# Fitting a nanobody to an acidic site on an immunity protein

The site on this Immunity protein 30 domain-containing protein posed a mixed chemical problem. Loops rich in aspartate and glutamate lay beside helices bearing aliphatic and aromatic side chains, so a binder had to accommodate well-hydrated negative charges and nonpolar surface together. All structures and binding effects described here were computed, and none has been tested experimentally.

Target sequence: MLTKDDMLVALHDAITEDQEFELADEIVDAMEASPQPFDLVAPILELIANHPEVDFGSPGELVHFVEKFYHQGYEDLLLESVLKSPTVHNIWMLHRCYNDNDPNLVRQIQTLVGELKKDKTLDSQVRSMIEDLTW

Starting nanobody: EVQLVESGGGLVQAGGSLGLSCSASGLTFSKHRMGWYRQAPGKQREFVARINVDGKTIYADTVKGRFTISRDNAKNTVYLQMNSLKPEDTAVYYCSSKKFFEPRYWGQGTLVTVSS

Backbone model:
Amino acid sequence: MLTKDDMLVALHDAITEDQEFELADEIVDAMEASPQPFDLVAPILELIANHPEVDFGSPGELVHFVEKFYHQGYEDLLLESVLKSPTVHNIWMLHRCYNDNDPNLVRQIQTLVGELKKDKTLDSQVRSMIEDLTW
Amino acid sequence: EVQLVESGGGLVQAGGSLGLSCSASGLTFSKHRMGWYRQAPGKQREFVARINVDGKTIYADTVKGRFTISRDNAKNTVYLQMNSLKPEDTAVYYCSSKKFFEPRYWGQGTLVTVSS
């Protein structure tokens, strides 16, 4: 049985030399079988935020995993991650939450996106992603 | 239709230099990260170099210091300058393009042969 630390190492190792993401099926199975799978959400969001050039899929294994915890705390952790380290990928994930049309969450997302639009230091690829989407 | 067309391959002696180029059409070139991969006979395709939308580059360890990737967005072209070539660099070199959430596109390849 893989520990939490072993699973997190495997996730980092799944980022290939050309900055693609190739995750072995046995690691996905281990994540889903973890005794406390929610404890992986924050580290996964951190992995995504710390590798802004990696395409983790649309949606891909990691996004599917964390989205199982929507309305169980995932969206709050995602908002925090985007605020701290906005990337093309986590903006896209935020927009998936926006599309669910929960009025309270929509307001929080619109507030955050408004703040990002005002940030003159925002990465140009992230700005382009925000502008290409409807909020 | 997306098309990536490589050129510049050929025969070169070990220690020599060769420049490859890849012309792209059917895509918004400035929004795609561009890369070079290579495949030697009997081996799997391997990563060589990438240049991101913002101009940042990454290189495979086996080519660092010898190869340089660059791009010209006005010409929709990505380049690979290969110096200090070794016989181990012999391969078909493929151009690649990638945009987030879209499939990767590949060229047909150009053969580079490095003789000892």

Residues are numbered sequentially along each chain, without an antibody numbering scheme.

In the starting model, the binder's framework and second binding loop, CDR2, met target Glu17, Asp18 and Gln19. In the third loop, CDR3, Lys98 and Arg104 paired with target Asp55 and Glu20, while binder Phe100 and Phe101 reached the helices. Each design was made from the current lead, initially this nanobody, and compared with it.

## 1. F100L

As a result of F100L, predicted affinity toward the target fell. Binder Phe100 had rested against target Glu53, Val54, Asp55 and Val88, whereas leucine reached only the last two. Neighboring binder Phe101 also lost its contact with target Val88 and its backbone hydrogen bond to Asp55. Which of these changes mattered, if any, was unclear, and the starting nanobody remained the lead.

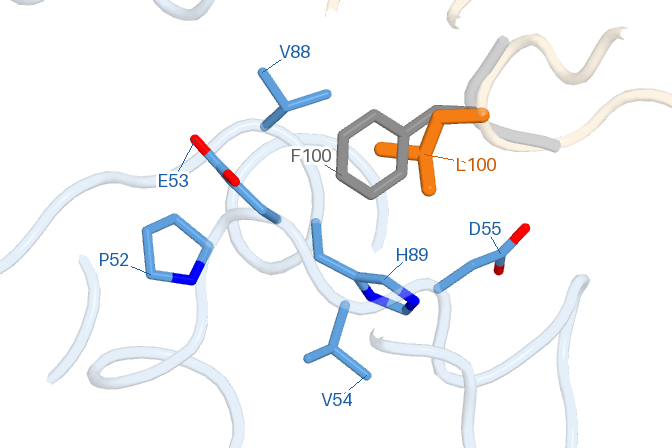
F100L near target Glu53, Val54, Asp55 and Val88, with the old side chain gray, the new one orange and target residues blue. Here and below, any dashes link polar atoms that lie close in one sampled model; the text goes by what most predictions agree on, which may be fewer bonds.

## 2. R50H+I58W+Y59F

The R50H+I58W+Y59F design, set against the current lead, was a stronger predicted binder. In CDR2, His50 lay against target Asp18, giving up arginine's hydrogen bonds to the Asp18 backbone and Gln19. Binder Trp58 kept isoleucine's contact with target Gln19 and extended to Glu53, while position 59 still only grazed target Glu17. Binder Asp54 also no longer sat close to target Glu53.

Broader aromatic packing and reduced repulsion may have helped, but no substitution was isolated. All three were carried forward.

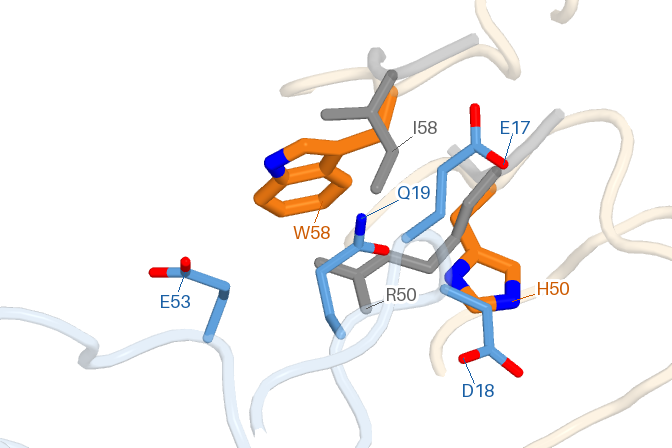
R50H and I58W beside target Glu17, Asp18, Gln19 and Glu53.

## 3. N52F+F101L+R104H

For N52F+F101L+R104H, binding was expected to be far weaker than the current lead's. Binder Asn52 had brushed target Gln125, Arg104 had paired with target Glu20, and Phe101 had nestled among target Ser58, Val88, His89, Trp92 and Met129. The variant could not be placed reliably, so its contacts and each substitution's share of the loss were unknown. It was dropped.

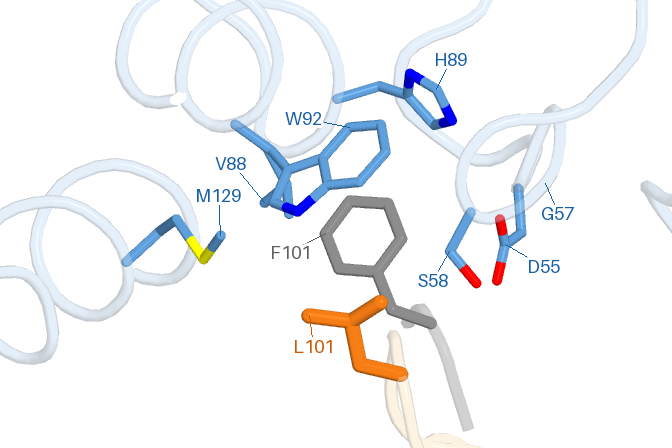
F101L laid onto the earlier lead's pose, near target Val88, His89, Trp92 and Met129.

## 4. H50R+K99R+F100P

H50R+K99R+F100P was predicted to be unfavorable for binding. Binder Arg50 replaced histidine's packing against target Asp18 with hydrogen bonds to the Asp18 and Glu53 backbones and contact with Gln19. In CDR3, Arg99 formed a salt bridge with target Asp132, where lysine had only skimmed Asp55. Binder Pro100 touched just target Val88.

Elsewhere, binder Arg33 and Phe101 lost their hydrogen bonds to target Glu53 and Asp55. The new polar contacts apparently did not offset the combined cost, and the lead stood.

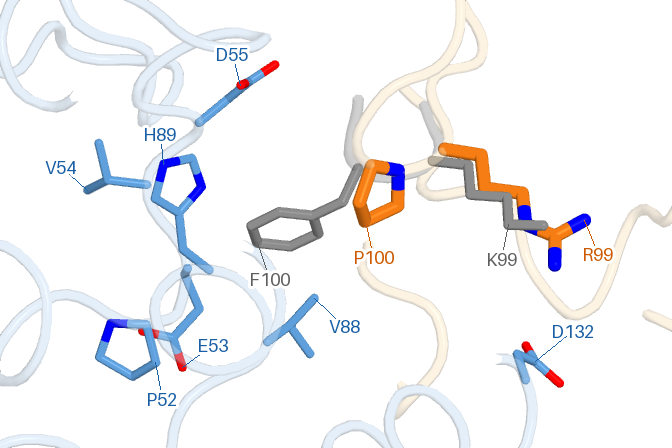
F100P and K99R with target Glu53, Asp55, Val88 and Asp132.

## 5. R33Y+N52S+R104K

The short version for R33Y+N52S+R104K was likely no change in predicted binding. In CDR1, Tyr33 traded arginine's hydrogen bond to the target Glu53 backbone for packing against Glu53 and Gln125. Binder Ser52 made no steady contact, and Lys104 preserved the salt bridge to target Glu20. Binder Lys98 switched from target Asp55 to Glu20.

Lysine thus seemed an adequate cation at position 104 in this combination, but nothing was carried forward.

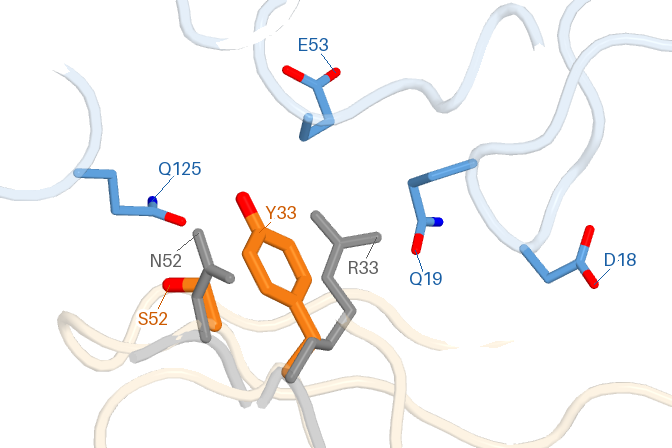
R33Y and N52S near target Asp18, Gln19, Glu53 and Gln125.

## 6. H50Q

With H50Q, modeled affinity was neither gained nor lost. Binder Gln50 lay against target Asp18 as histidine had, and added a hydrogen bond to its backbone. Such a bond may merely replace one made with water, which could explain the even result. His50 was retained.

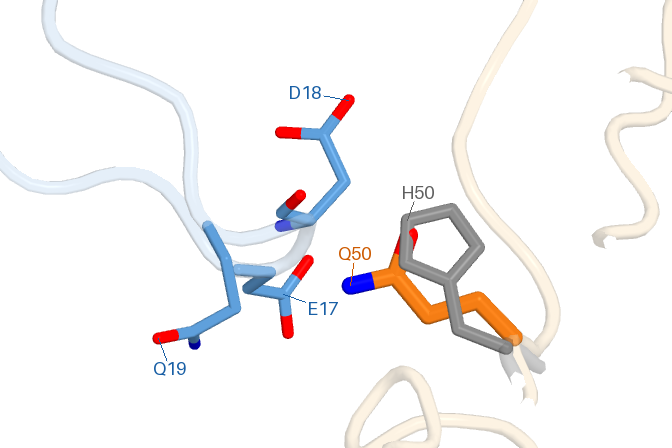
H50Q beside target Glu17, Asp18 and Gln19.

## 7. F100P

Set against the current lead, F100P alone was computed to be a stronger binder. Proline kept contact with target Val88 but gave up Glu53, Val54, Asp55 and His89. Binder Phe101 lost target Ser58 and its backbone hydrogen bond to Asp55, while binder Lys56 gained a salt bridge with target Glu53.

Packing did not explain the gain, although proline may have restrained CDR3 in a useful shape. F100P was carried forward, and its result pointed to H50R, K99R or both as the liability in design 4.

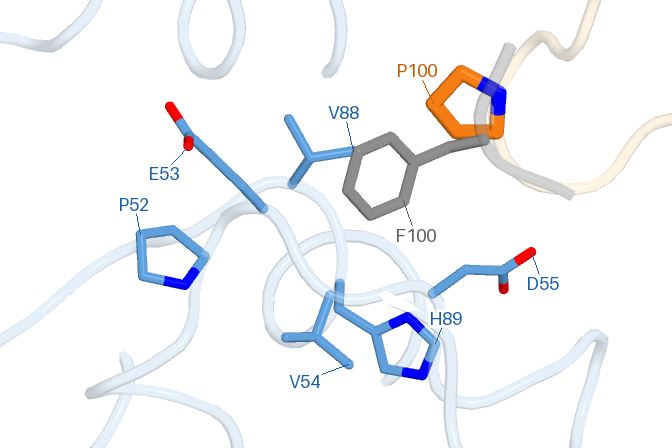
F100P with target Glu53, Val54, Asp55, Val88 and His89.

## 8. F101G

For F101G, the expectation was much weaker binding than the current lead's. Binder Phe101 had covered target Val88, His89, Trp92 and Met129, and with glycine no dependable binding arrangement emerged. Removing the ring probably left this largely nonpolar patch uncovered, and glycine may also have loosened the loop. Phe101 stayed.

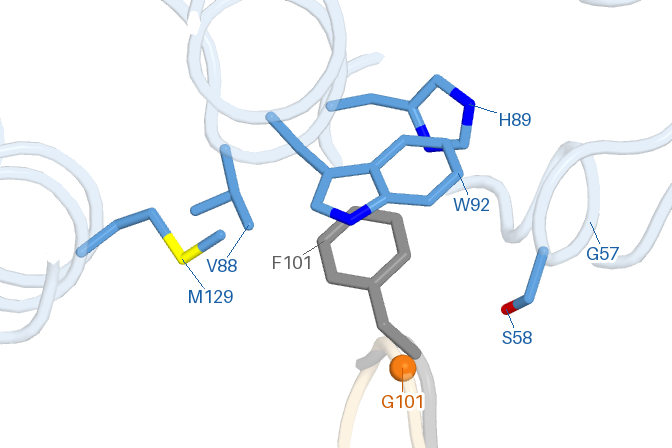
F101G laid onto the lead's pose, with target Val88, His89, Trp92 and Met129.

## 9. H50D+D54E+P100K

H50D+D54E+P100K was strongly unfavorable for predicted binding. Binder Asp50 scarcely reached target Asp18 and lacked histidine's hydrogen bond to Gln19. Binder Glu54 approached the like charges of target Glu53 and Asp123, where aspartate had only grazed Gln125. Binder Lys100 kept the target Val88 contact and hydrogen-bonded to the Pro52 and Val54 backbones.

Salt bridges from binder Lys31 and Lys56 to target Asp132 and Glu53 disappeared. Charge repulsion was a plausible cause, but could not be separated from the loss of proline. The design was set aside.

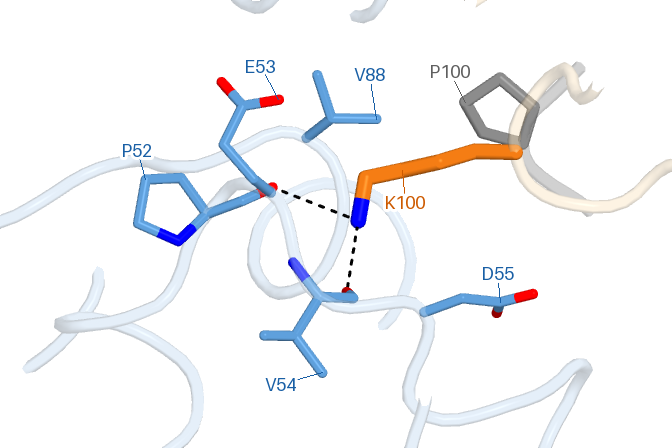
P100K near target Pro52, Val54 and Val88.

## 10. R104D

In short, R104D meant much worse predicted binding. The CDR3 salt bridge to target Glu20 became a close approach between two carboxylates. Binder Lys98 turned to Glu20 as well, abandoning target Asp55. Since this substitution came alone, it argued directly against an acid here, probably because attraction became repulsion. Arg104 was kept.

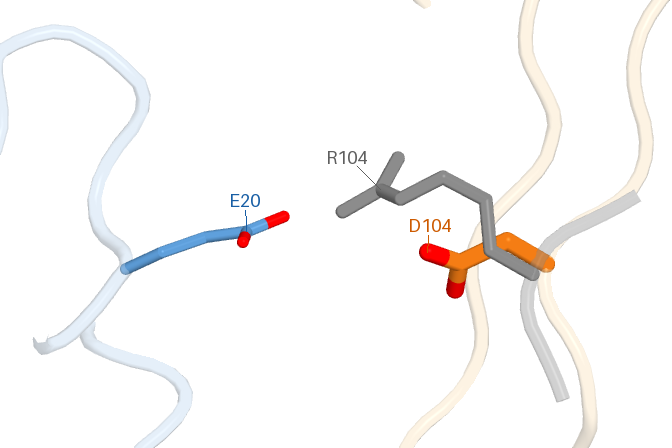
R104D beside target Glu20.

## 11. R33F+D54Q+F101S

As a result of R33F+D54Q+F101S, computed affinity dropped sharply. The substitutions removed the binder arginine that had bonded to the target Glu53 backbone, neutralized a peripheral acid near target Gln125, and replaced the ring facing the helices with a small hydroxyl side chain. No trustworthy pose was found. Loss of the ring was a reasonable but unisolated suspect, and the lead was unchanged.

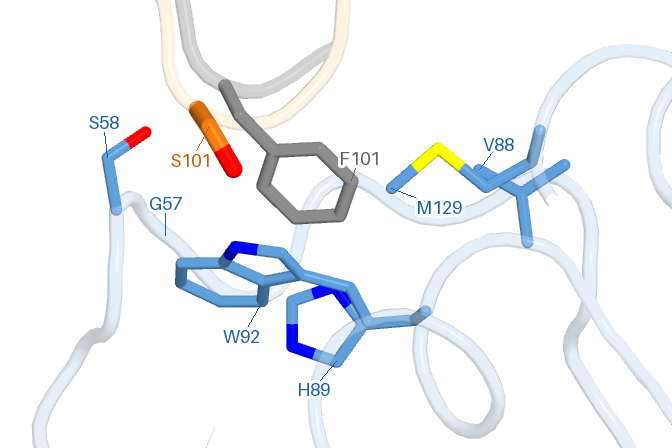
F101S with target Val88, His89, Trp92 and Met129.

## 12. R33Y+F59M+F101L

The R33Y+F59M+F101L design, compared with the current lead, was a far weaker binder in the model. Binder Tyr33 exchanged the hydrogen bond to the target Glu53 backbone for packing against Glu53 and Gln125 and a hydrogen bond to Gln125. Binder Met59, like phenylalanine, hardly met target Glu17, and Leu101 retained only target Trp92.

The nanobody shifted, and its Lys56 lost the salt bridge to target Glu53. Poorer coverage of the helices may have contributed. None of the substitutions was kept.

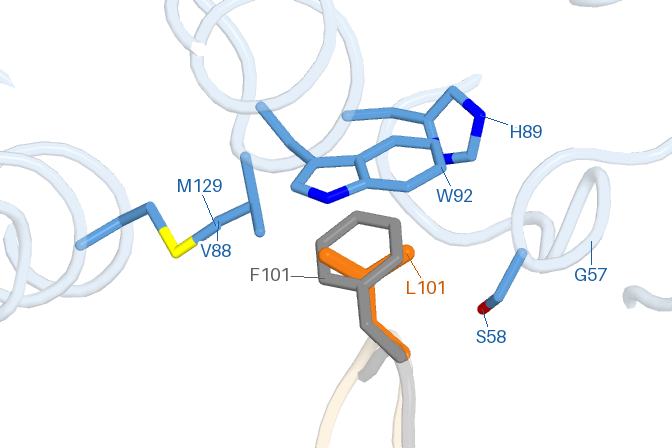
F101L near target Val88, His89, Trp92 and Met129.

## 13. D54Y+W58L+F101S

For D54Y+W58L+F101S, expected binding fell far below the current lead's. Binder Asp54 had been marginal, but Trp58 had spanned target Gln19 and Glu53, and binder Phe101 had covered the helical patch. The variant's placement was too uncertain to assign new contacts. Removing two packed rings plausibly cost more than a peripheral tyrosine could return, and the design was discarded.

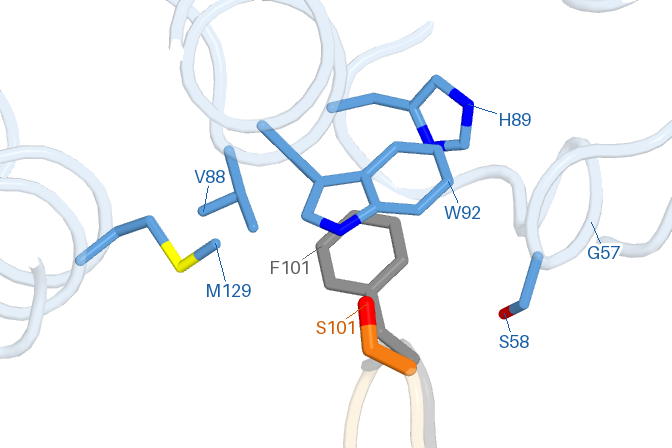
F101S laid onto the lead's pose, beside target Val88, His89, Trp92 and Met129.

## 14. F101L

F101L on its own was unfavorable for modeled binding. Leucine held on to target Trp92 but lost Val88, His89 and Met129, suggesting that hydrophobicity could not replace the reach and flat face of a ring. Phe101 was retained. The decline was smaller than in design 12, so R33Y, F59M or both had probably added to that loss.

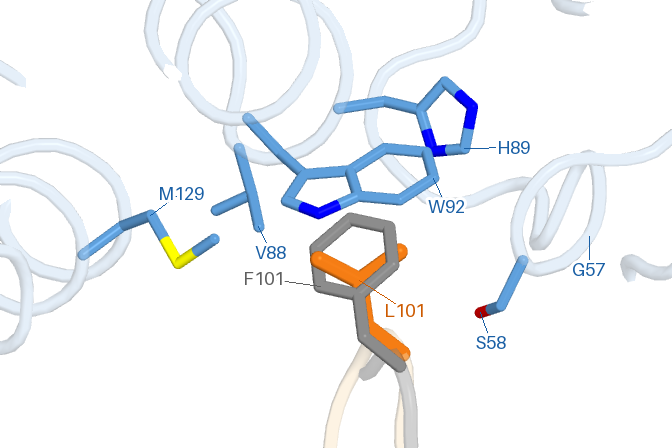
F101L with target Ser58, Val88, His89, Trp92 and Met129.

## 15. P100W

The prediction for P100W, briefly, was little or no change in binding. Where proline had touched only target Val88, tryptophan also met Glu53, Val54, Asp55 and His89 and hydrogen-bonded to Gln125. Binder Arg33 gained a salt bridge, and Asn52 a hydrogen bond, to target Glu53.

The richer contacts did not explain the tie, unless they balanced the loss of proline's rigidity. Pro100 stayed.

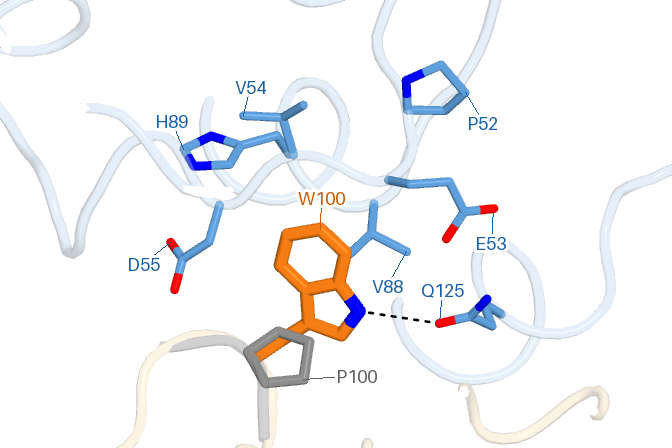
P100W among target Glu53, Val54, Asp55, Val88, His89 and Gln125.

## 16. F101A

As a result of F101A, much of the predicted affinity was lost. The variant had no reliable position on the target. Alanine's methyl group was presumably too small to span target Val88, His89, Trp92 and Met129 as the ring had. This suggested that flexibility alone had not caused the glycine result, and the lead kept Phe101.

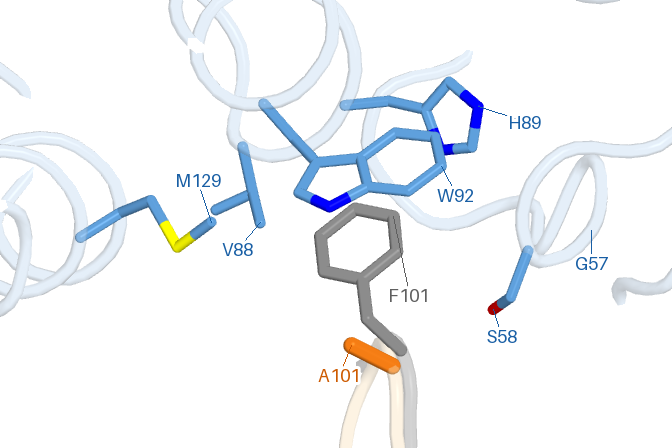
F101A laid onto the lead's pose, near target Val88, His89, Trp92 and Met129.

## What the target wants from a binder

The best overall was design 7, carrying R50H+I58W+Y59F+F100P. It was predicted to bind far better than the starting nanobody, and its interface was modeled with confidence.

Final sequence: EVQLVESGGGLVQAGGSLGLSCSASGLTFSKHRMGWYRQAPGKQREFVAHINVDGKTWFADTVKGRFTISRDNAKNTVYLQMNSLKPEDTAVYYCSSKKPFEPRYWGQGTLVTVSS

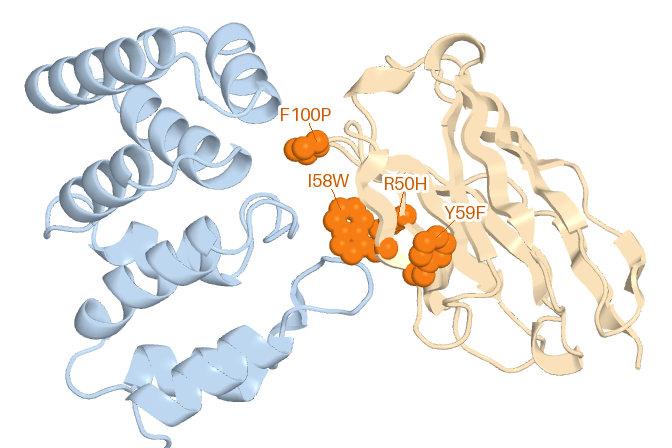
The final complex, with the target pale blue, the binder pale orange and side chains that differ from the start as orange spheres.

The predictions most clearly favored phenylalanine at binder position 101, against target Val88, His89, Trp92 and Met129. Beside it, position 100 did best with proline or tryptophan, followed by phenylalanine and then leucine. In CDR2, they favored Trp58 together with His50 and Phe59, with glutamine equally acceptable at 50.

Around the acidic residues, the models favored a cation at binder position 104, facing target Glu20. Binder Lys31, Lys56 and Lys98 paired with target Asp132, Glu53 and Asp55, and framework Tyr37 and Phe47 lay against target Asp18, although none of these binder positions was varied.

The predictions argued against smaller side chains at binder position 101, an acid at 104 and, less certainly, acids brought toward the target from 50 and 54. Additional contacts alone were a poor guide to better predicted binding.